# Designing a minibinder against a RelE/ParE family protein

The target is a RelE/ParE family plasmid stabilization system protein from Bacillota.

Target sequence: MFSLKLSSPSKEYFENLKTYLLAKFGEKVKKEVLAREEEKLDNLKSFPYLGIKAAKFSELLNGYYVLIDKYEYIFYRVDKKEKIIYIELILSTKEDLIQKIQNYFH

Starting binder: KKKKKKKLTKKEVKKEIKKLIKKAKKIALEINKEAADVVGNNPEALEKLIKKPSKVHKIIRKIRKLLKKLDKDDVESVEKEVNDVFEEAYA

This is the structural model for those sequences.
Amino acid sequence: MFSLKLSSPSKEYFENLKTYLLAKFGEKVKKEVLAREEEKLDNLKSFPYLGIKAAKFSELLNGYYVLIDKYEYIFYRVDKKEKIIYIELILSTKEDLIQKIQNYFH
Amino acid sequence: KKKKKKKLTKKEVKKEIKKLIKKAKKIALEINKEAADVVGNNPEALEKLIKKPSKVHKIIRKIRKLLKKLDKDDVESVEKEVNDVFEEAYA
């Protein structure tokens, strides 16, 4: 029911991921991983509140949610009125979460 | 084949979905509790936090597969119930 809109940094994250997966692991792995990423985002369209409240990580994230798995954090907000999910930032779990949050959100 | 795929009734599908929602709620409550323990740049707390969400994602995948066997009104009802459960667990 909800639509998704990706920020420019989130779109760039996926383009970089495509390039990395192809170069490192080949086309088959790239397709499998990207299909799982698409499924994950599709889950948010039906279940916008699958993510925890991101304010737990930083006060800068009040009003945001984060969907977490072993590979990445997906920071997003929900516009209930327009039924839009804004995907704001996607980080690998290997990155410095707090530094990246501060850089992006302020 | 010996391994027959028995068609589930709508009642059986809804019962399985309720079971999966209950399981997902239990795990979501654990995630929320563990997330409350994260303070600053604590790598061990963050590493612990990332382990359980994959179990929730697997449960959601199973629910979505089962929802394809239900009509629109039932799908909307289940989606509302799942969203209510996660909003409550992550409060």
């Amino acid at each position: 029911m909800f639509s998704l809109k990706l920020s420019s940094p989130s779109k760039e994250y996926f383009e970089n991921l495509k390039t990395y997966l192809l170069a490192k692991f080949g086309e088959k792995v790239k397709k499998e991983v990207l299909a799982r990423e698409e499924e994950k985002l599709d889950n948010l369209k039906s279940f916008p509140y699958l993510g925890i409240k991101a304010a737990k990580f930083s006060e800068l994230l009040n009003g945001y949610y984060v969907l977490i798995d072993k590979y990445e954090y997906i920071f997003y907000r929900v516009d209930k009125k327009e039924k839009i999910i804004y995907i704001e930032l996607i980080l690998s779990t290997k990155e410095d979460l707090i530094q990246k949050i501060q850089n992006y959100f302020h | 084949k010996k391994k027959k795929k028995k068609k589930l009734t709508k009642k059986e599908v809804k019962k399985e979905i309720k079971k999966l929602i209950k399981k997902a709620k239990k795990i979501a409550l654990e995630i929320n509790k563990e997330a409350a323990d994260v303070v600053g740049n604590n790598p061990e707390a963050l590493e612990k936090l990332i382990k359980k969400p994959s179990k929730v994602h697997k449960i959601i995948r199973k629910i979505r597969k089962l929802l394809k066997k239900l009509d629109k009104d039932d799908v909307e009802s289940v989606e509302k119930e799942v969203n209510d459960v996660f909003e409550e667990a992550y409060a």

All structures and effects on binding described here are computed predictions, not laboratory measurements.

## Around the target's F47–K53 loop

Which is predicted to bind more tightly, the E87->Q mutant or the starting binder? The mutant, which becomes the baseline. Glutamate and glutamine both rest against target Y49 from the binder's helix 4. Removing the negative charge may help, but the contacts do not show why.

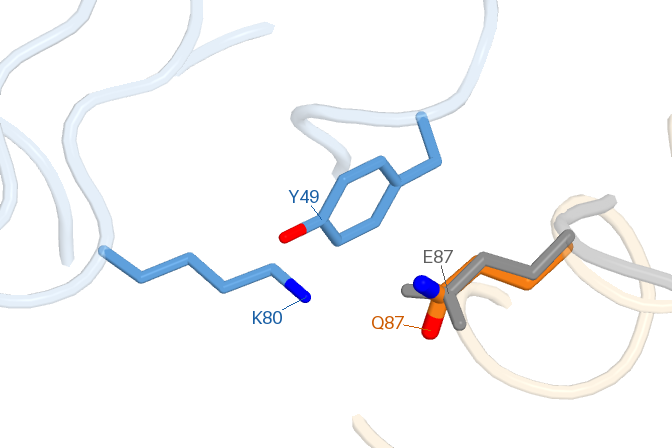
E87->Q near target Y49 and K80, with the old side chain gray, the new one orange and target residues blue. Throughout, dashed lines are the polar contacts of just the one model drawn; the description keeps to bonds found in a majority of the models.

Does S54->N/R64->Q/Q87->E enhance binding? No, predicted binding is about the same, and the baseline stays. Binder N54 only grazes target D69 and K70. Binder Q64 keeps arginine's contacts with target N43 and F47, loses D42 and hydrogen-bonds to S46. The restored glutamate still meets target Y49, and opposing effects could be cancelling.

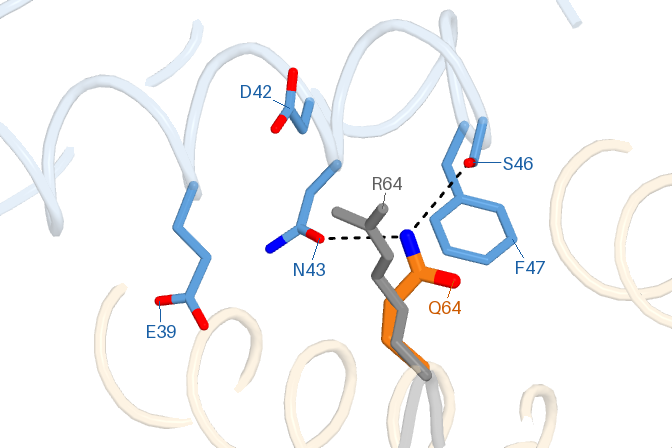
R64->Q beside target E39, D42, N43, S46 and F47.

Is Y90->T worth making? Probably not: predicted binding falls sharply. The binder's tyrosine lies against target G51 and I52, whereas the short, branched threonine packs only against K53. Uncovering that stretch of loop may explain the loss.

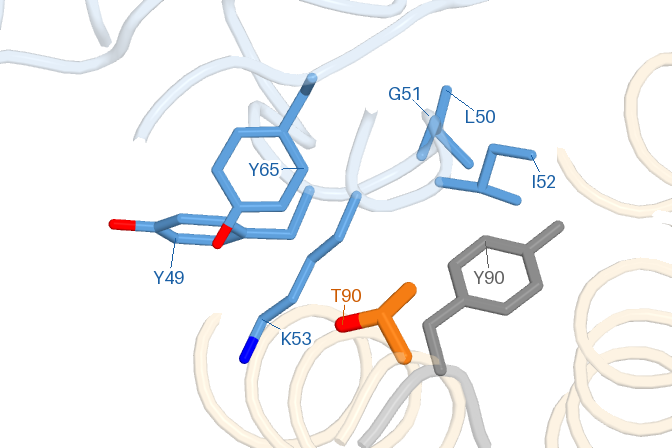
Y90->T beside target Y49 through K53, and Y65.

How would a binder carrying I31->N/N32->D/V82->L fare? It is predicted to do far worse than the baseline, and no reliable bound arrangement emerges. Originally, binder I31 brushes target I52, N32 hydrogen-bonds to target K56, and V82 rests on target F47. With no trustworthy new contacts, no single mutation can be blamed.

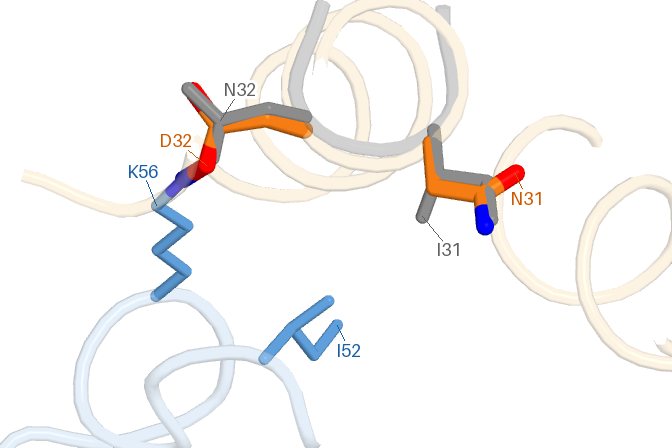
N32->D and I31->N near target I52 and K56.

What is the expected effect of Y90->N? Binding is predicted to weaken, so the baseline stays. Asparagine hydrogen-bonds to the backbone of target G51 and K53 and leans on K53, but gives up tyrosine's packing against G51 and I52. In this setting, the polar contacts apparently do not make up the difference.

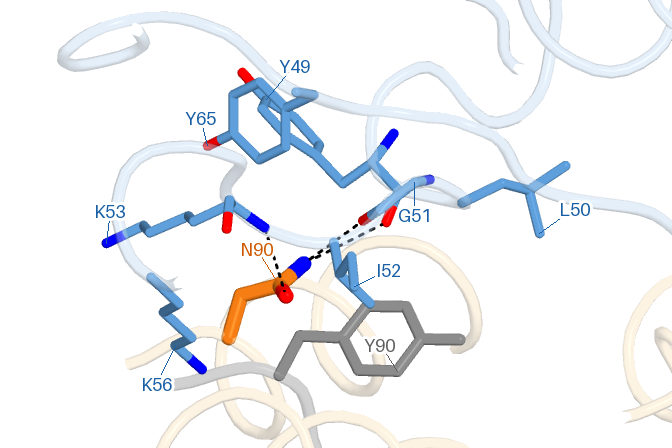
Y90->N near target Y49 through K53, K56 and Y65.

## The target's K56 and F57, and its N43 helix

Does V39->A tighten or loosen binding? Seemingly neither, by the prediction, and it is not kept. The valine, in binder helix 1, has no consistent target contact. Alanine just reaches target K56, which neighbouring binder V38 now also touches.

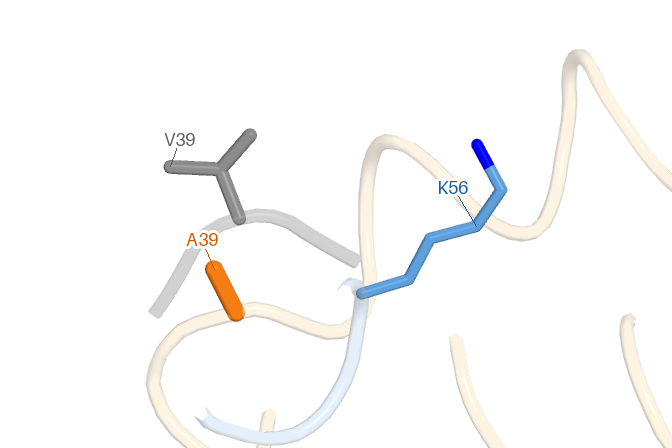
V39->A beside target K56.

Which is modelled to bind more tightly, R64->Q or the baseline? They look equivalent, so arginine stays. Glutamine, in binder helix 3, loses contact with target D42 but retains the hydrogen bond to N43 and packing against F47. The positive charge appears dispensable here.

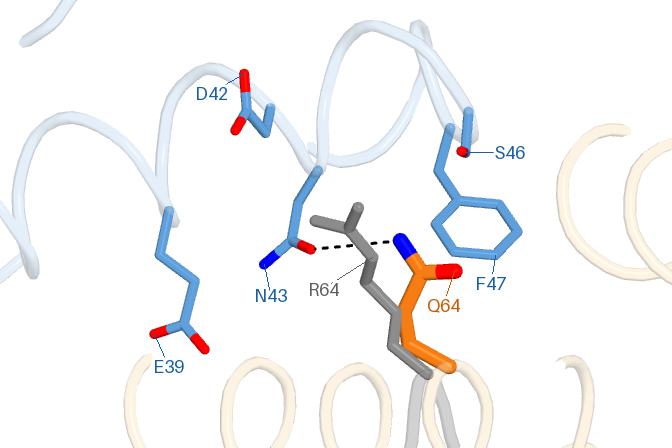
R64->Q among target E39, D42, N43, S46 and F47.

Does L46->F improve binding? No, the prediction is essentially unchanged, and leucine remains. In binder helix 2, leucine contacts target F57 and L97, while phenylalanine contacts Y73 and T93. The ring seems to exchange one set of partners for another without net benefit.

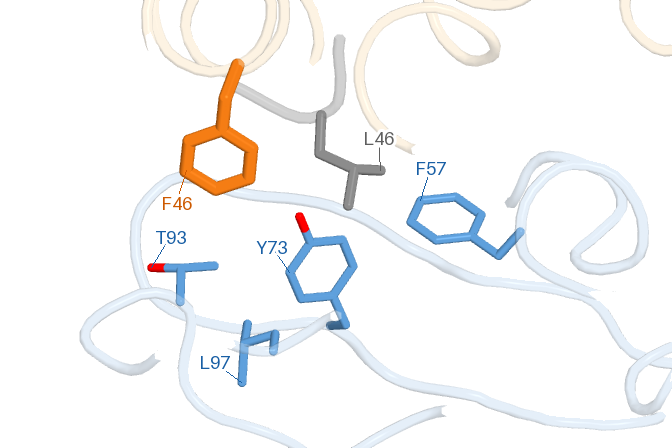
L46->F among target F57, Y73, T93 and L97.

Is N41->I/V56->F/R61->N worth adopting? Probably not, since binding is predicted to fall. Binder loop position 41 loses its contact with target I98, while F56 sits more fully against target L50 than valine does. Binder N61 replaces a salt bridge to target E39 with hydrogen bonds to E39 and N43, and removes a positive charge near target R36. The lost packing or salt bridge could be responsible, but neither is isolated.

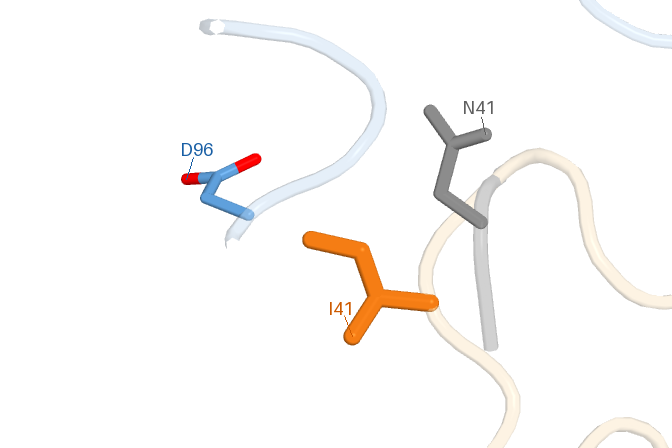
N41->I near target D96, with the old binder laid onto the new pose.

How would V39->A/H57->M/I60->A compare with the baseline? It is predicted to bind better, and all three mutations are carried forward. Binder H57 contacts target K40, while the flexible methionine also reaches L67 and N43, hydrogen-bonding to the latter through its backbone. Binder A60 releases target N43 but keeps F47 and L50, and binder I63 now meets F47. Binder A39 again grazes target K56.

Because V39->A alone makes little difference, the helix 3 pair is the likelier source of the gain, though their contributions cannot be separated.

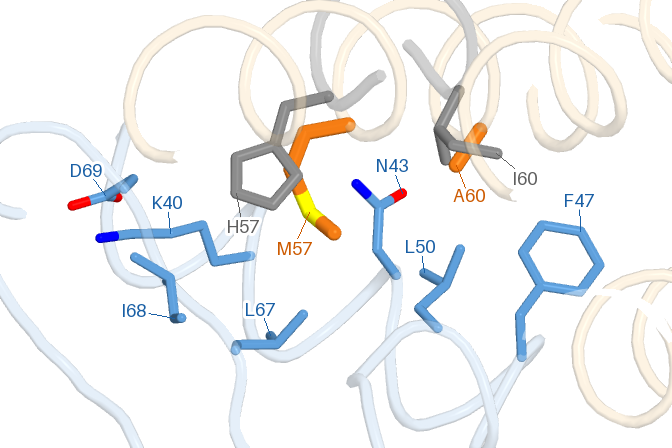
H57->M and I60->A among target K40, N43, F47, L50, L67, I68 and D69.

What should we expect from A60->M/Q87->V/A91->Q? No real change in predicted binding, so the baseline stands. Binder M60 regains target N43, but binder I63 and N83 lose target F47. Valine, like glutamine, rests on target Y49, and binder position 91 only skims target K53 either way. Extra bulk at position 60 may simply redistribute the packing.

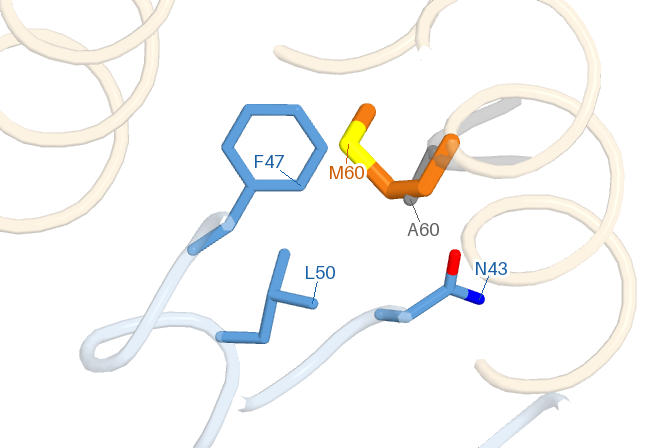
A60->M against target N43, F47 and L50.

## Target Y73, F47 and the neighbouring loop

With L46->H, is binding tightened or loosened? Neither, as modelled, and leucine is retained. In this baseline, leucine only brushes target Y73, while histidine packs against it and adds a hydrogen bond. That bond may only repay the cost of taking a polar ring out of water.

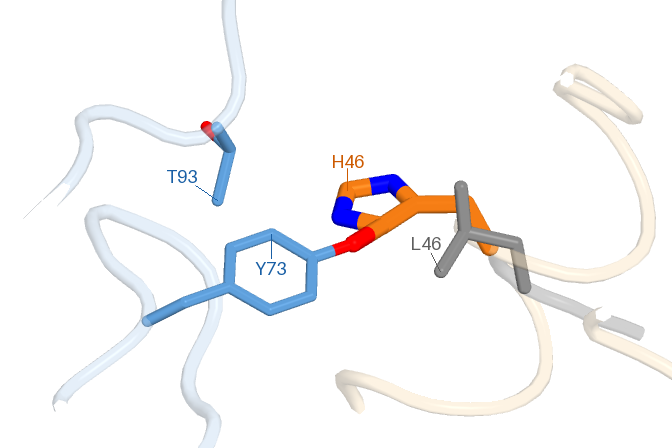
L46->H near target Y73 and T93.

Between E79->Q and the baseline, which has the stronger predicted binding? Neither, so glutamate stays. Both side chains lie against target F47 from helix 4, suggesting that the charge matters little. Contacts from binder A60 to target L50 and binder N83 to target F47 drop out without evident cost.

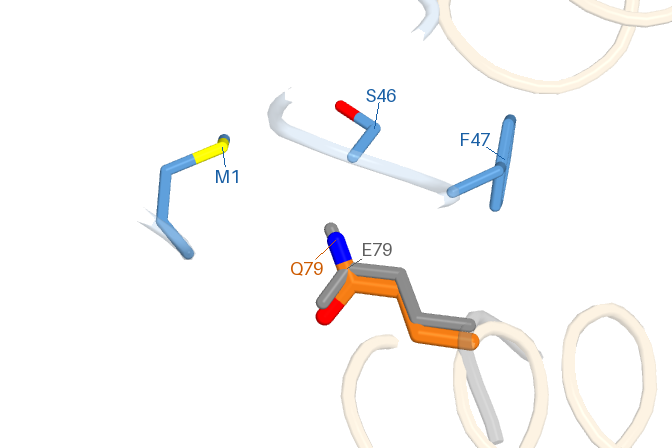
E79->Q near target M1, S46 and F47.

Does E79->A enhance binding? No, binding is predicted to hold steady, and the baseline is unchanged. Alanine scarcely reaches target S46 and F47, and binder N83 again loses F47. Even the side chain's length seems to contribute little here.

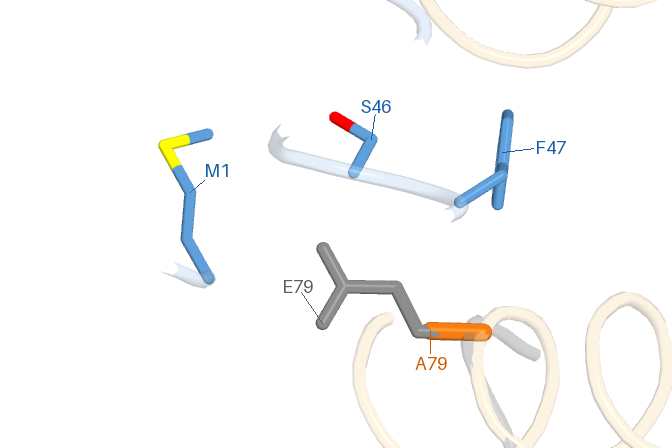
E79->A near target M1, S46 and F47.

Is Y90->N worth making on the present baseline? Probably yes: a gain is predicted, and the mutation is kept. Tyrosine here packs against target G51 and I52 and hydrogen-bonds to the L50 backbone. Asparagine bonds to the G51 and K53 backbone and packs against both I52 and K53. Elsewhere, binder A39 settles against target K56 and F57, and binder N41 forms a backbone-to-backbone hydrogen bond with K56, while binder N32 loses its bond to K56.

The same mutation lowers predicted binding before V39->A/H57->M/I60->A is present. Those changes may let asparagine make its hydrogen bonds without giving up target I52.

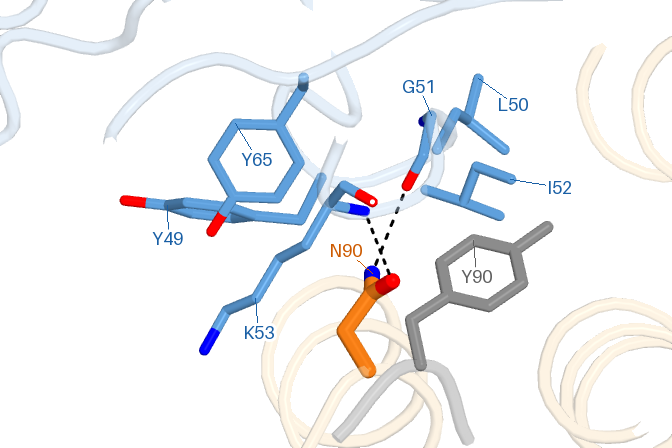
Y90->N alongside target Y49 through K53, and Y65.

How would the L49->I/P53->M/S77->N mutant fare? It is expected to be on par with the baseline, so it is not adopted. Binder L49 packs against target F57 and I68, whereas isoleucine only grazes I68. Binder M53 trades proline's packing on target I68 for glancing contacts along L50–I52 and V66–I68. Binder position 77 has no steady contact either way. Touching more residues lightly seems to bring no advantage.

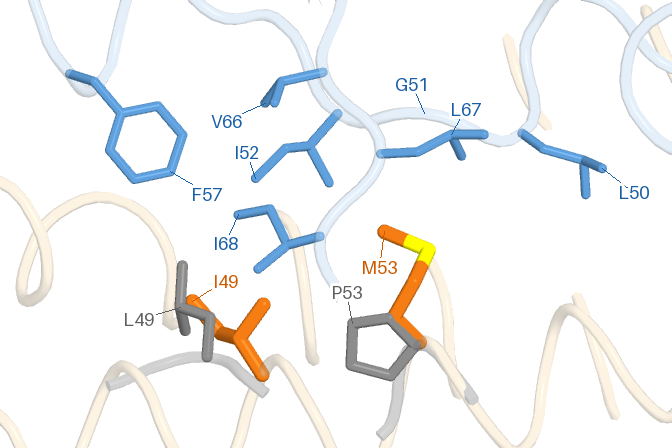
P53->M and L49->I near target L50–I52, F57 and V66–I68.

## The whole interface

The best design carries V39->A/H57->M/I60->A/E87->Q/Y90->N. It has a confidently modelled interface and is predicted to bind far better than the starting binder.

Final binder: KKKKKKKLTKKEVKKEIKKLIKKAKKIALEINKEAADVAGNNPEALEKLIKKPSKVMKIARKIRKLLKKLDKDDVESVEKEVNDVFQEANA

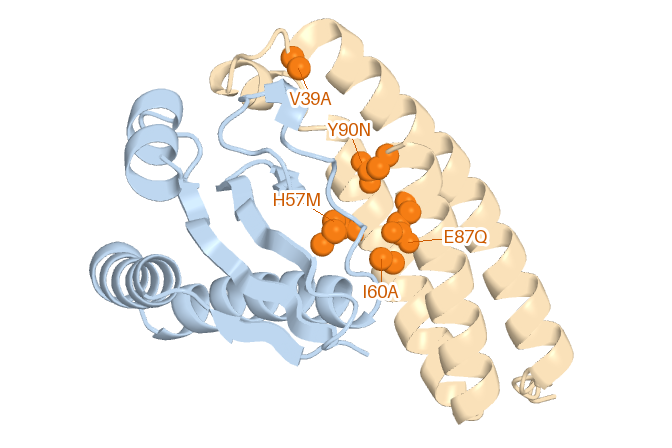
The final complex, with the target pale blue, the binder pale orange and side chains that differ from the start as orange spheres.

The predictions favor nonpolar cover for target F47, Y49 and L50, supplied by binder A60, I63, V82 and F86. Binder P43, L46, L49 and P53 cover a second patch around target F57, I68 and I98. Between them, flexible binder M57 spans target K40, N43 and L67.

Polar contacts complete the modelled fit: binder R61 pairs with target E39, and binder N41, N83 and N90 hydrogen-bond to exposed target backbone. Neutral glutamine is favored over glutamate at binder position 87, while positions 46, 64 and 79 tolerate the replacements tried.

The predictions argue against I31->N/N32->D/V82->L, N41->I/V56->F/R61->N and threonine at binder position 90. That position seems to need a side chain that stays against target I52, and asparagine is favored there only alongside the changes at binder positions 39, 57 and 60.